# Mutating a nanobody against a Bacteroidota ATPase

The target is a predicted ABC-type ATPase from Bacteroidota, or possibly one domain of it.

Target sequence: MKPNLYVIAGPNGAGKSLFSATLVDTDFEVFDGDKYISRLQHQFPEIGSDVLNNRVNEIDFQEAKENAIHAQGNFAFETNFSSENPTFSVRQFKAAGYNVHLVFMGVDTLEECIQRVDIRVRSGGHKVTEGSIEYNFKHGYKNLYAYYAVFDTVTLYENSIAARDAQTVPQKLLFLKKTTVKVYHKELPSWAQKFLQVILPKSKKIS

Starting nanobody, numbered sequentially rather than by an antibody scheme: QVQLQESGGGLVQPGGSLRLSCAASGTFSGFFTMGWYRQAPGKERELVASIILDVTTNYAESVEGRFTISRDNVKNTLYLQMNSLKPEDTAMYYCRDGATKSWGQGTQVTVSS

A model of the two together, with the target as the first chain:
Amino acid sequence: MKPNLYVIAGPNGAGKSLFSATLVDTDFEVFDGDKYISRLQHQFPEIGSDVLNNRVNEIDFQEAKENAIHAQGNFAFETNFSSENPTFSVRQFKAAGYNVHLVFMGVDTLEECIQRVDIRVRSGGHKVTEGSIEYNFKHGYKNLYAYYAVFDTVTLYENSIAARDAQTVPQKLLFLKKTTVKVYHKELPSWAQKFLQVILPKSKKIS
Amino acid sequence: QVQLQESGGGLVQPGGSLRLSCAASGTFSGFFTMGWYRQAPGKERELVASIILDVTTNYAESVEGRFTISRDNVKNTLYLQMNSLKPEDTAMYYCRDGATKSWGQGTQVTVSS
Repeated sequence: MKPNLYVIAGPNGAGKSLFSATLVDTDFEVFDGDKYISRLQHQFPEIGSDVLNNRVNEIDFQEAKENAIHAQGNFAFETNFSSENPTFSVRQFKAAGYNVHLVFMGVDTLEECIQRVDIRVRSGGHKVTEGSIEYNFKHGYKNLYAYYAVFDTVTLYENSIAARDAQTVPQKLLFLKKTTVKVYHKELPSWAQKFLQVILPKSKKIS
Repeated sequence: QVQLQESGGGLVQPGGSLRLSCAASGTFSGFFTMGWYRQAPGKERELVASIILDVTTNYAESVEGRFTISRDNVKNTLYLQMNSLKPEDTAMYYCRDGATKSWGQGTQVTVSS
């Protein structure tokens, strides 16, 4: 029976942690790089965030992946998907015999992302600059459209409800497995409509 | 808020079958991970089966091969098909939504000759 990798992706404030938290009751090991960086920033406030990012990405994350692969254990990690680096992890796990799944948590606008991060920071969460939020927002969707095909399955969720309510249940929009697509809503947000347009030449719609 | 209602429990002989249902009120298209748990008298509540995104299923070793978890997204209903039931399967069975951490009220399964 093949083990599973879940890549949990999306812009800042999109609710990636809502999905990863549901894995606590399962046999999944979940890696949250932002949580590691936040802890290190608290411990070593004098060290620049780019140095802490490098440590987490090149040491902590690599060790966690290697341990999961050696154990053939179910694994998940969160990413903003702001670069192609997650696809290298996908290939690494596929070579180790894993089924690999993308869960993408979308937010309709950059303004909503900024509002959600602001609320999270005011509630004691991880601090992120607006410039980083904008970079991650733009490149996360770009990479979703460019690299969705490396995954065995892709599931899109929307969490674009007003930030004032903070605690909303994300809605499943679309599921893709190979060339088969299933759509769960009549009206998709613009980023999900674009995804559908990107995949339609290569897919067969079920509903 | 999410409300979960289990049904389908009852009294059954060893080797028999039951199908549990968990009806969710409202729209559950956002469900990530759901599971069935059970609690026998005087014991801790334990995971029986879980389903992730209609893609990945996990089972307790004691029920693997006998129980099947599934979900109907049209009816917003989670199922547990229980075959080859044994007396040690006797328990109160609970449905859980992982995202909201909500529990149902439970349905009793009793396996007795």

Every structure here is computed, and every binding outcome is a prediction drawn from the modelled interface, not a measurement.

## 1. G98A

Does G98A, in the binder's CDR3, tend to improve or spoil predicted binding? It tends to improve it. G98 only grazes target T22, whereas the alanine methyl group packs against that helix residue, probably filling a small gap. Elsewhere, binder T56 gains contact with target N4. This mutant becomes the best design so far.

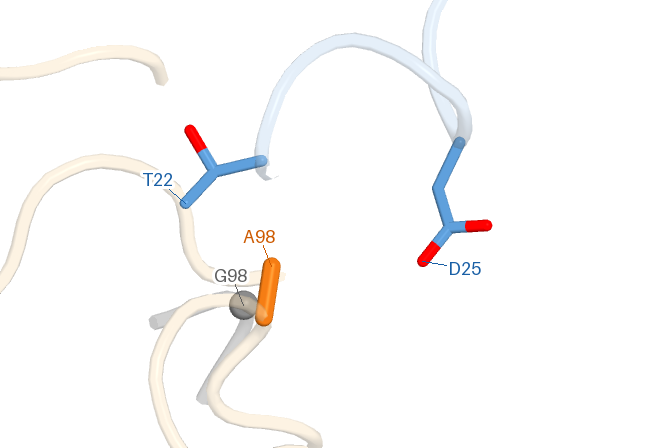
G98A beside target T22 and D25, with the old side chain in gray, the new one in orange and target residues in blue. The close-ups each come from a single predicted structure, whose polar contacts are dashed; the text goes by what most predictions agree on, which may be fewer bonds.

## 2. T56I

Is predicted binding worse or better with T56I, in CDR2? Worse. T56 rests against target N4, Y6 and F28 and hydrogen-bonds to Y6. With isoleucine, the binder cannot be placed reliably on the target. Isoleucine is larger and has no hydroxyl, so crowding or the missing hydrogen bond may be responsible. T56 stays.

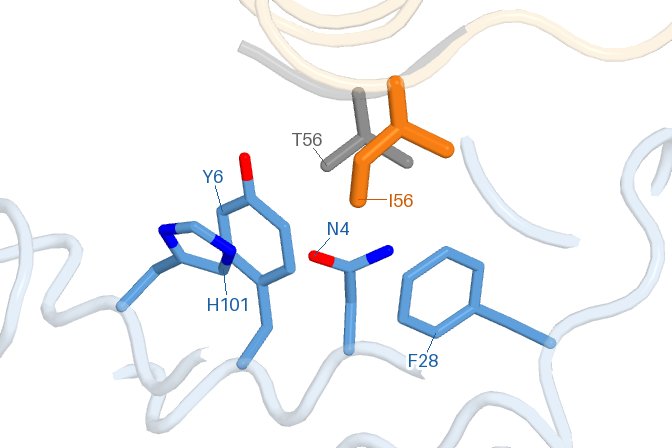
T56I with target N4, Y6, F28 and H101.

## 3. S29F

What is the expected binding outcome of S29F, in CDR1? Probably unchanged binding. S29 lies against target Q171, while phenylalanine merely brushes target V169 and P170. The ring seems to find nowhere to bury itself, and the mutation is not kept.

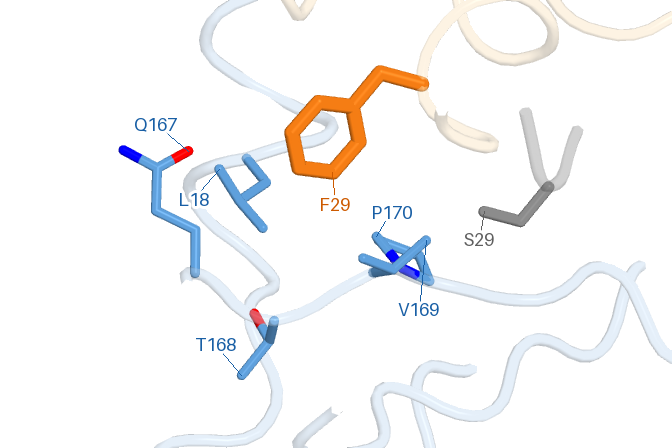
S29F near target L18, Q167, T168, V169 and P170, with the old binder laid onto the new pose.

## 4. L53Y

Does L53Y, in CDR2, raise predicted binding? It doesn't; it lowers it sharply. L53 nestles among the aromatic rings of target Y6, F19 and Y157, and the mutant has no dependable binding arrangement. Tyrosine, longer and tipped with a hydroxyl, probably fits poorly in a site that suits leucine. L53 stays.

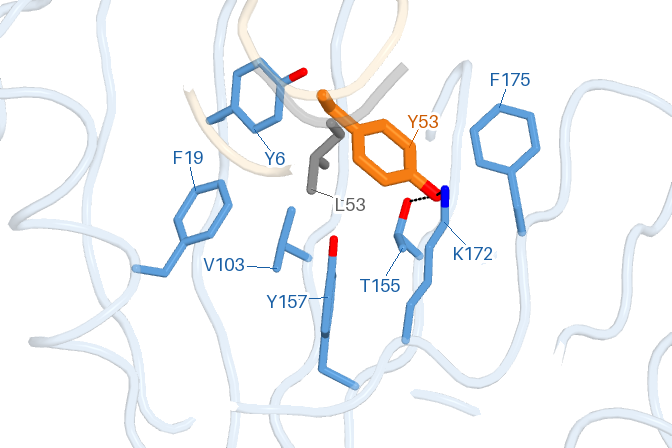
L53Y amid target residues including Y6, F19, V103 and Y157.

## 5. N58L

Is N58L, in CDR2, likely to strengthen binding? Yes, and the predicted gain is large. N58 hydrogen-bonds to target D27. Leucine gives up that bond and packs against T26 and F28 in the same target loop, while binder T56 loses its contact with target F28. Covering this loop with a nonpolar side chain appears to be worth more than a hydrogen bond for which water can compete. N58L joins G98A in the best design so far.

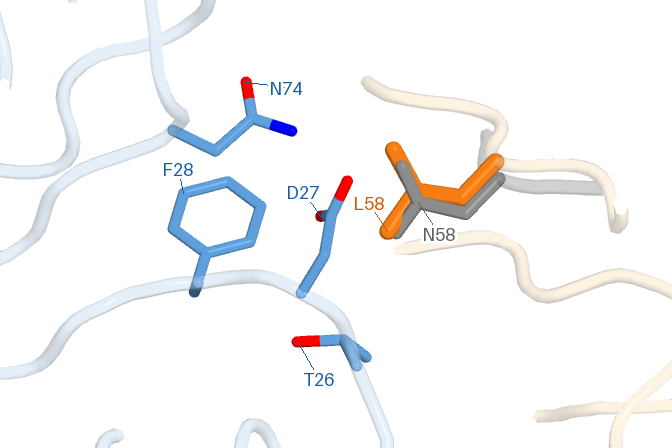
N58L with target T26, D27, F28 and N74.

## 6. F32V

Would F32V, in CDR1, tend to improve or spoil modelled binding? It tends to spoil it. F32 spans target L18, F19, T22, M105, Y157 and P170. Valine reaches only F19, T22 and Y157, probably leaving part of a largely hydrophobic pocket empty. A new contact between binder L53 and target T155 does not make up the difference, and F32 stays.

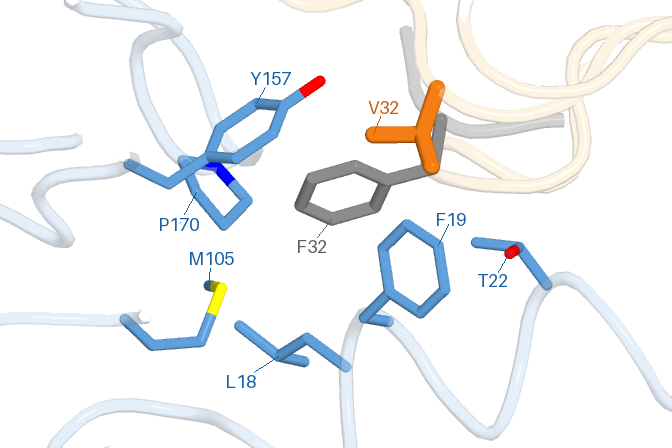
F32V with target L18, F19, T22, M105, Y157 and P170.

## 7. S29I

Is computed binding worse or better with S29I? Neither; it is about the same. S29 touches target Q171 and shares a backbone-to-backbone hydrogen bond with target K172, whereas isoleucine makes no lasting contact. Nearby in CDR1, binder T27 gains packing with target V169, and binder F31 with target Y157. These gains may offset the loss, or position 29 may simply matter little. S29 stays.

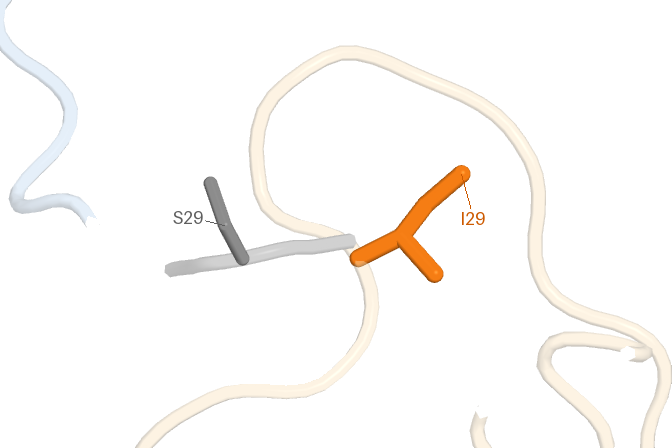
S29I, with the old binder laid onto the new pose and no target residue close enough to draw.

## 8. S50K

What is the expected outcome of S50K, in CDR2? Probably much weaker binding. S50 hardly reaches target T26. Lysine lies against it and hydrogen-bonds to the backbone of target V24. However, the binder's framework residue Y37 loses both its hydrogen bond and its packing with target D25, and binder L58 parts from target F28. The long side chain seems to make its contacts at its neighbours' expense, and S50 stays.

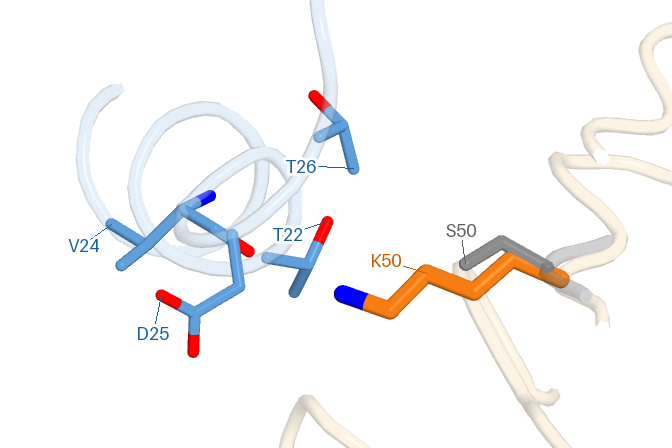
S50K with target T22, V24, D25 and T26.

## 9. L53P

Does L53P raise modelled binding? It doesn't; it lowers it greatly. Leucine's fit against target Y6, F19 and Y157 gives way to an uncertain placement of the binder. Proline has less reach and restricts the backbone, so it may both underfill the site and distort CDR2. The mutation is dropped.

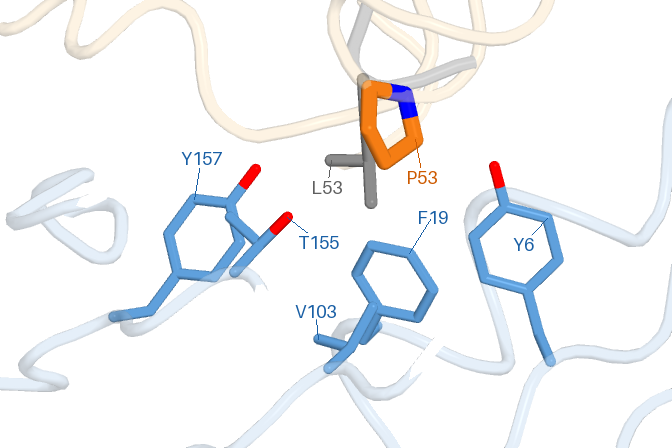
L53P with target Y6, F19, V103, T155 and Y157.

## 10. T56F

Is T56F likely to strengthen binding? No, it is predicted to weaken it severely. In the best design so far, T56 packs against target N4 and Y6 and hydrogen-bonds to both. The mutant yields no trustworthy complex. Like isoleucine, phenylalanine removes the hydroxyl and adds bulk, which suggests that this spot on the target's strand suits a small polar residue. T56 stays.

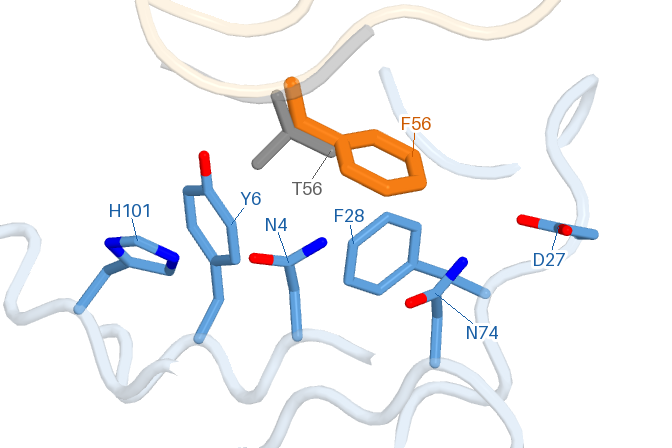
T56F with target N4, Y6, D27, F28, N74 and H101.

## 11. L53K

Does L53K tend to improve or spoil predicted binding? It tends to spoil it badly. The mutant cannot be positioned with confidence, plausibly because burying a charge among target Y6, F19 and Y157 is costly. Together with tyrosine and proline, lysine suggests that both the shape and the nonpolar character of leucine matter here. L53 stays.

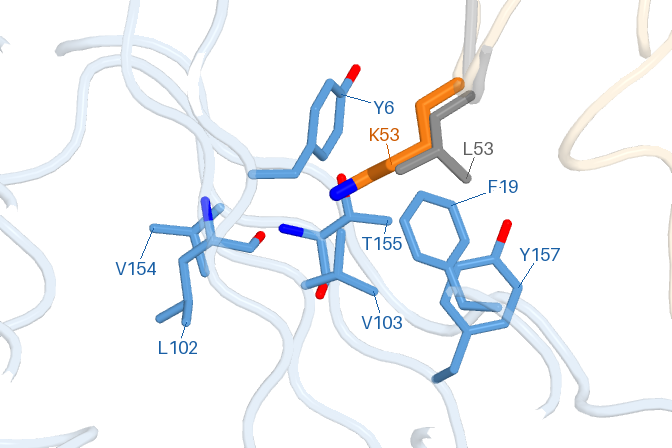
L53K laid onto the earlier design's pose, near target residues including Y6, F19, V103 and Y157.

## 12. F32S

Is predicted binding worse or better with F32S? Far worse. Of the whole pocket that F32 occupies, serine only skims target T22, although binder F31 gains packing with target Y157. The decline from phenylalanine to valine to serine suggests that the more hydrophobic bulk this position loses, the greater the cost. F32 stays.

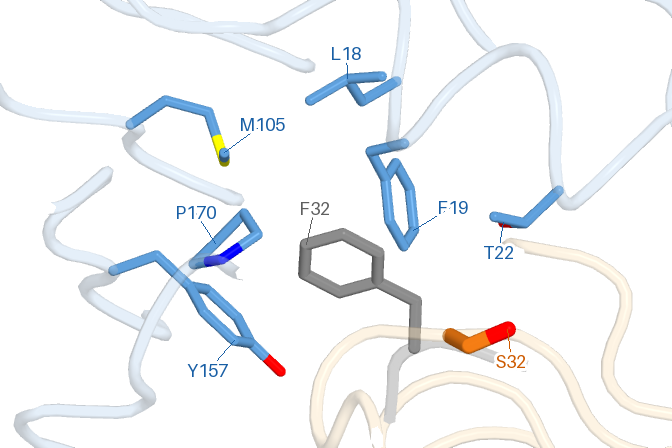
F32S with target L18, F19, T22, M105, Y157 and P170.

## 13. L58H

What is the expected binding outcome of L58H? Probably diminished binding. Leucine covers target T26 and F28, while histidine makes only glancing contact with target D27. Binder Y37 also loses its packing with target D25. Like the original asparagine, histidine is polar and seems less suited to this patch than leucine. L58 stays.

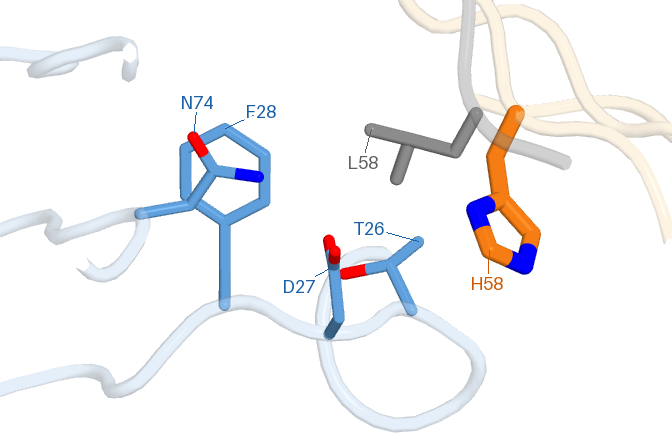
L58H with target T26, D27, F28 and N74.

## 14. D54N

Does D54N, in CDR2, raise computed binding? It doesn't; it lowers it steeply. D54 forms a salt bridge with target K172, and with asparagine the binder's placement becomes unreliable. Because the two side chains are nearly the same size, the lost negative charge is the likely cause. That charge may also ease repulsion between target K172 and the nearby binder R71. D54 stays.

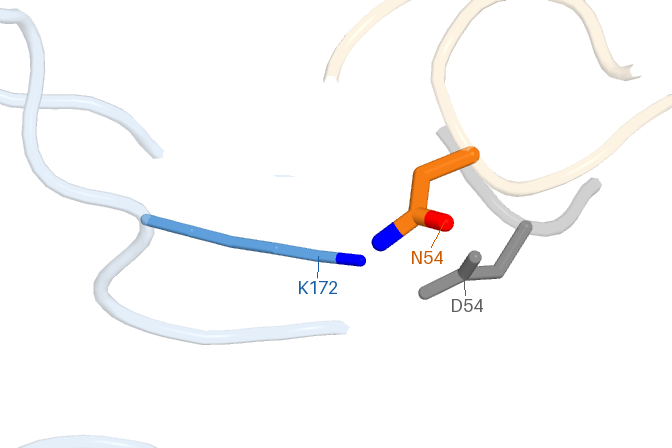
D54N with target K172.

## 15. A99L

Is A99L, in CDR3, likely to strengthen binding? Yes, it is predicted to. A99 scarcely meets target T22, whereas leucine extends to target L18. Binder L47, in the framework, also gains contact with target D25. The added hydrophobic contact with the helix may contribute, as may this adjustment elsewhere. A99L joins G98A and N58L in the best design so far.

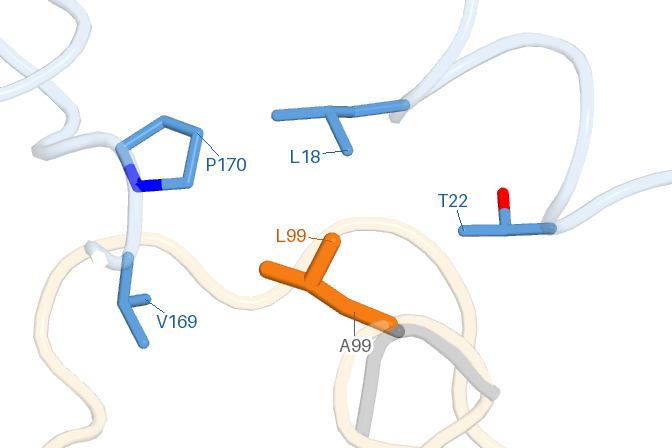
A99L with target L18, T22, V169 and P170.

## 16. F28I

Would F28I, in the binder's CDR1, tend to improve or spoil predicted binding? It seems to do neither. Neither side chain touches the target consistently. Binder L99 loses its contact with target L18 at no evident cost, so that contact alone may not explain the benefit of A99L. The binder keeps F28.

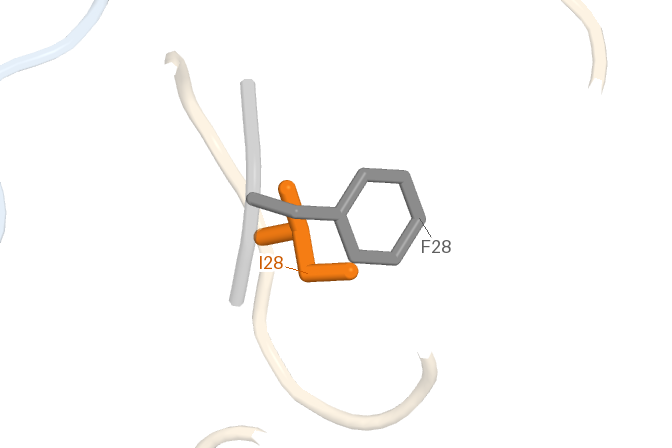
Binder mutation F28I, with no target residue close enough to draw.

## 17. S29Q

Is modelled binding worse or better with S29Q? Neither; it is essentially unchanged. In the best design so far, S29 lightly touches target Q171 and K172, and glutamine makes similarly faint contact with target P170 and Q171. Aromatic, aliphatic and polar replacements all make little difference, as expected at the rim of an interface. S29 stays.

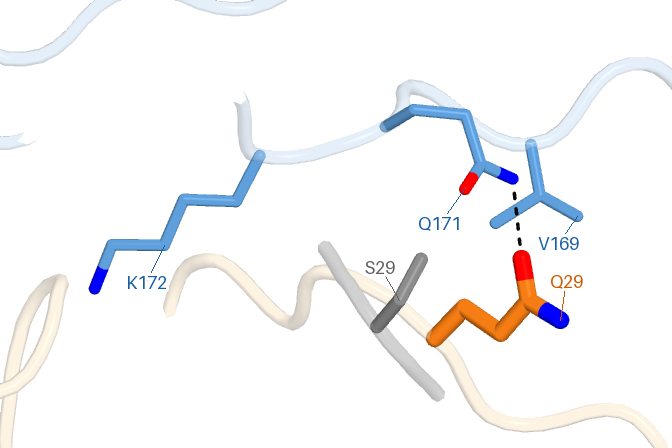
S29Q with target V169, Q171 and K172.

## 18. A98L

Is A98L likely to strengthen binding? No, it is predicted to weaken it. Leucine keeps alanine's contact with target T22 and also reaches target D25. But binder Y37 loses its hydrogen bond and packing with D25, and binder F32 loses contact with target M105. The gap appears to hold a methyl group comfortably, while leucine disturbs the surrounding fit. A98 stays.

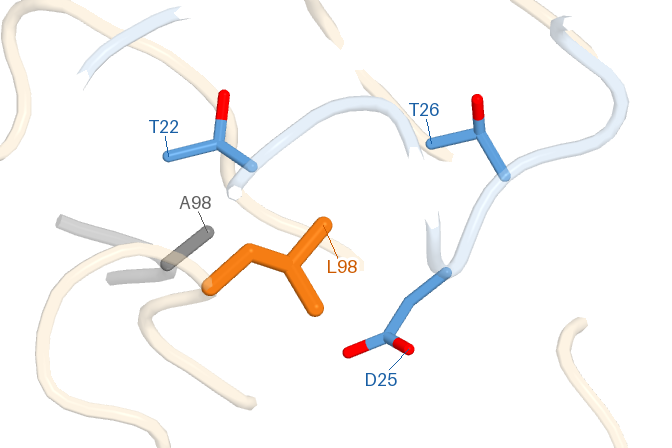
A98L with target T22, D25 and T26.

## The resulting design

The best design overall carries N58L, G98A and A99L. Its predicted binding is far better than that of the starting nanobody, with moderate confidence in the modelled interface.

Final sequence: QVQLQESGGGLVQPGGSLRLSCAASGTFSGFFTMGWYRQAPGKERELVASIILDVTTLYAESVEGRFTISRDNVKNTLYLQMNSLKPEDTAMYYCRDALTKSWGQGTQVTVSS

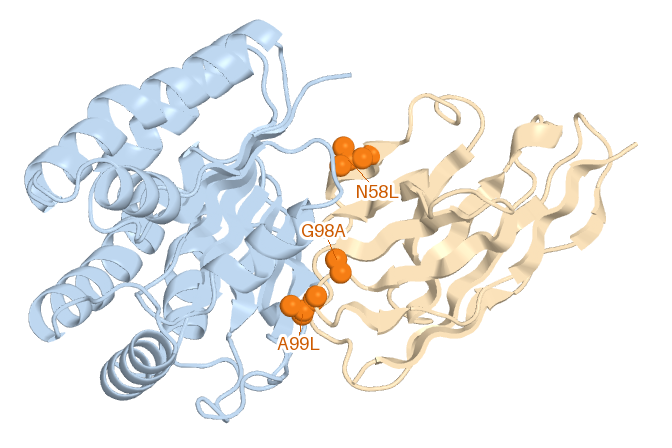
The whole final complex, with the target in pale blue, the binder in pale orange and side chains that differ from the start as orange spheres.

## What this target wants from a binder

The predictions favor a hydrophobic core: a large ring at binder position 32, reaching from target L18, F19 and T22 to M105, Y157 and P170, and leucine at binder position 53 against target Y6, F19 and Y157. Beside it, they favor a negative charge at binder position 54, facing target K172, and a small hydrogen-bonding residue at 56, facing target N4 and Y6.

The predicted gains come from nonpolar binder side chains sized to their sites: leucine at 58 over target T26 and F28, alanine at 98 against target T22, and leucine at 99 near target L18. Binder T33, I52 and R96 also contact the target, though no mutant tests them, and binder positions 28 and 29 seem indifferent to the mutations tried.

The predictions argue against shrinking binder F32, neutralizing D54, putting bulky nonpolar residues at 56, or replacing L53 with tyrosine, proline or lysine. They also disfavor lysine at 50 and leucine at 98, which both separate binder Y37 from target D25. Added contacts are favored most when the surrounding interface stays largely intact.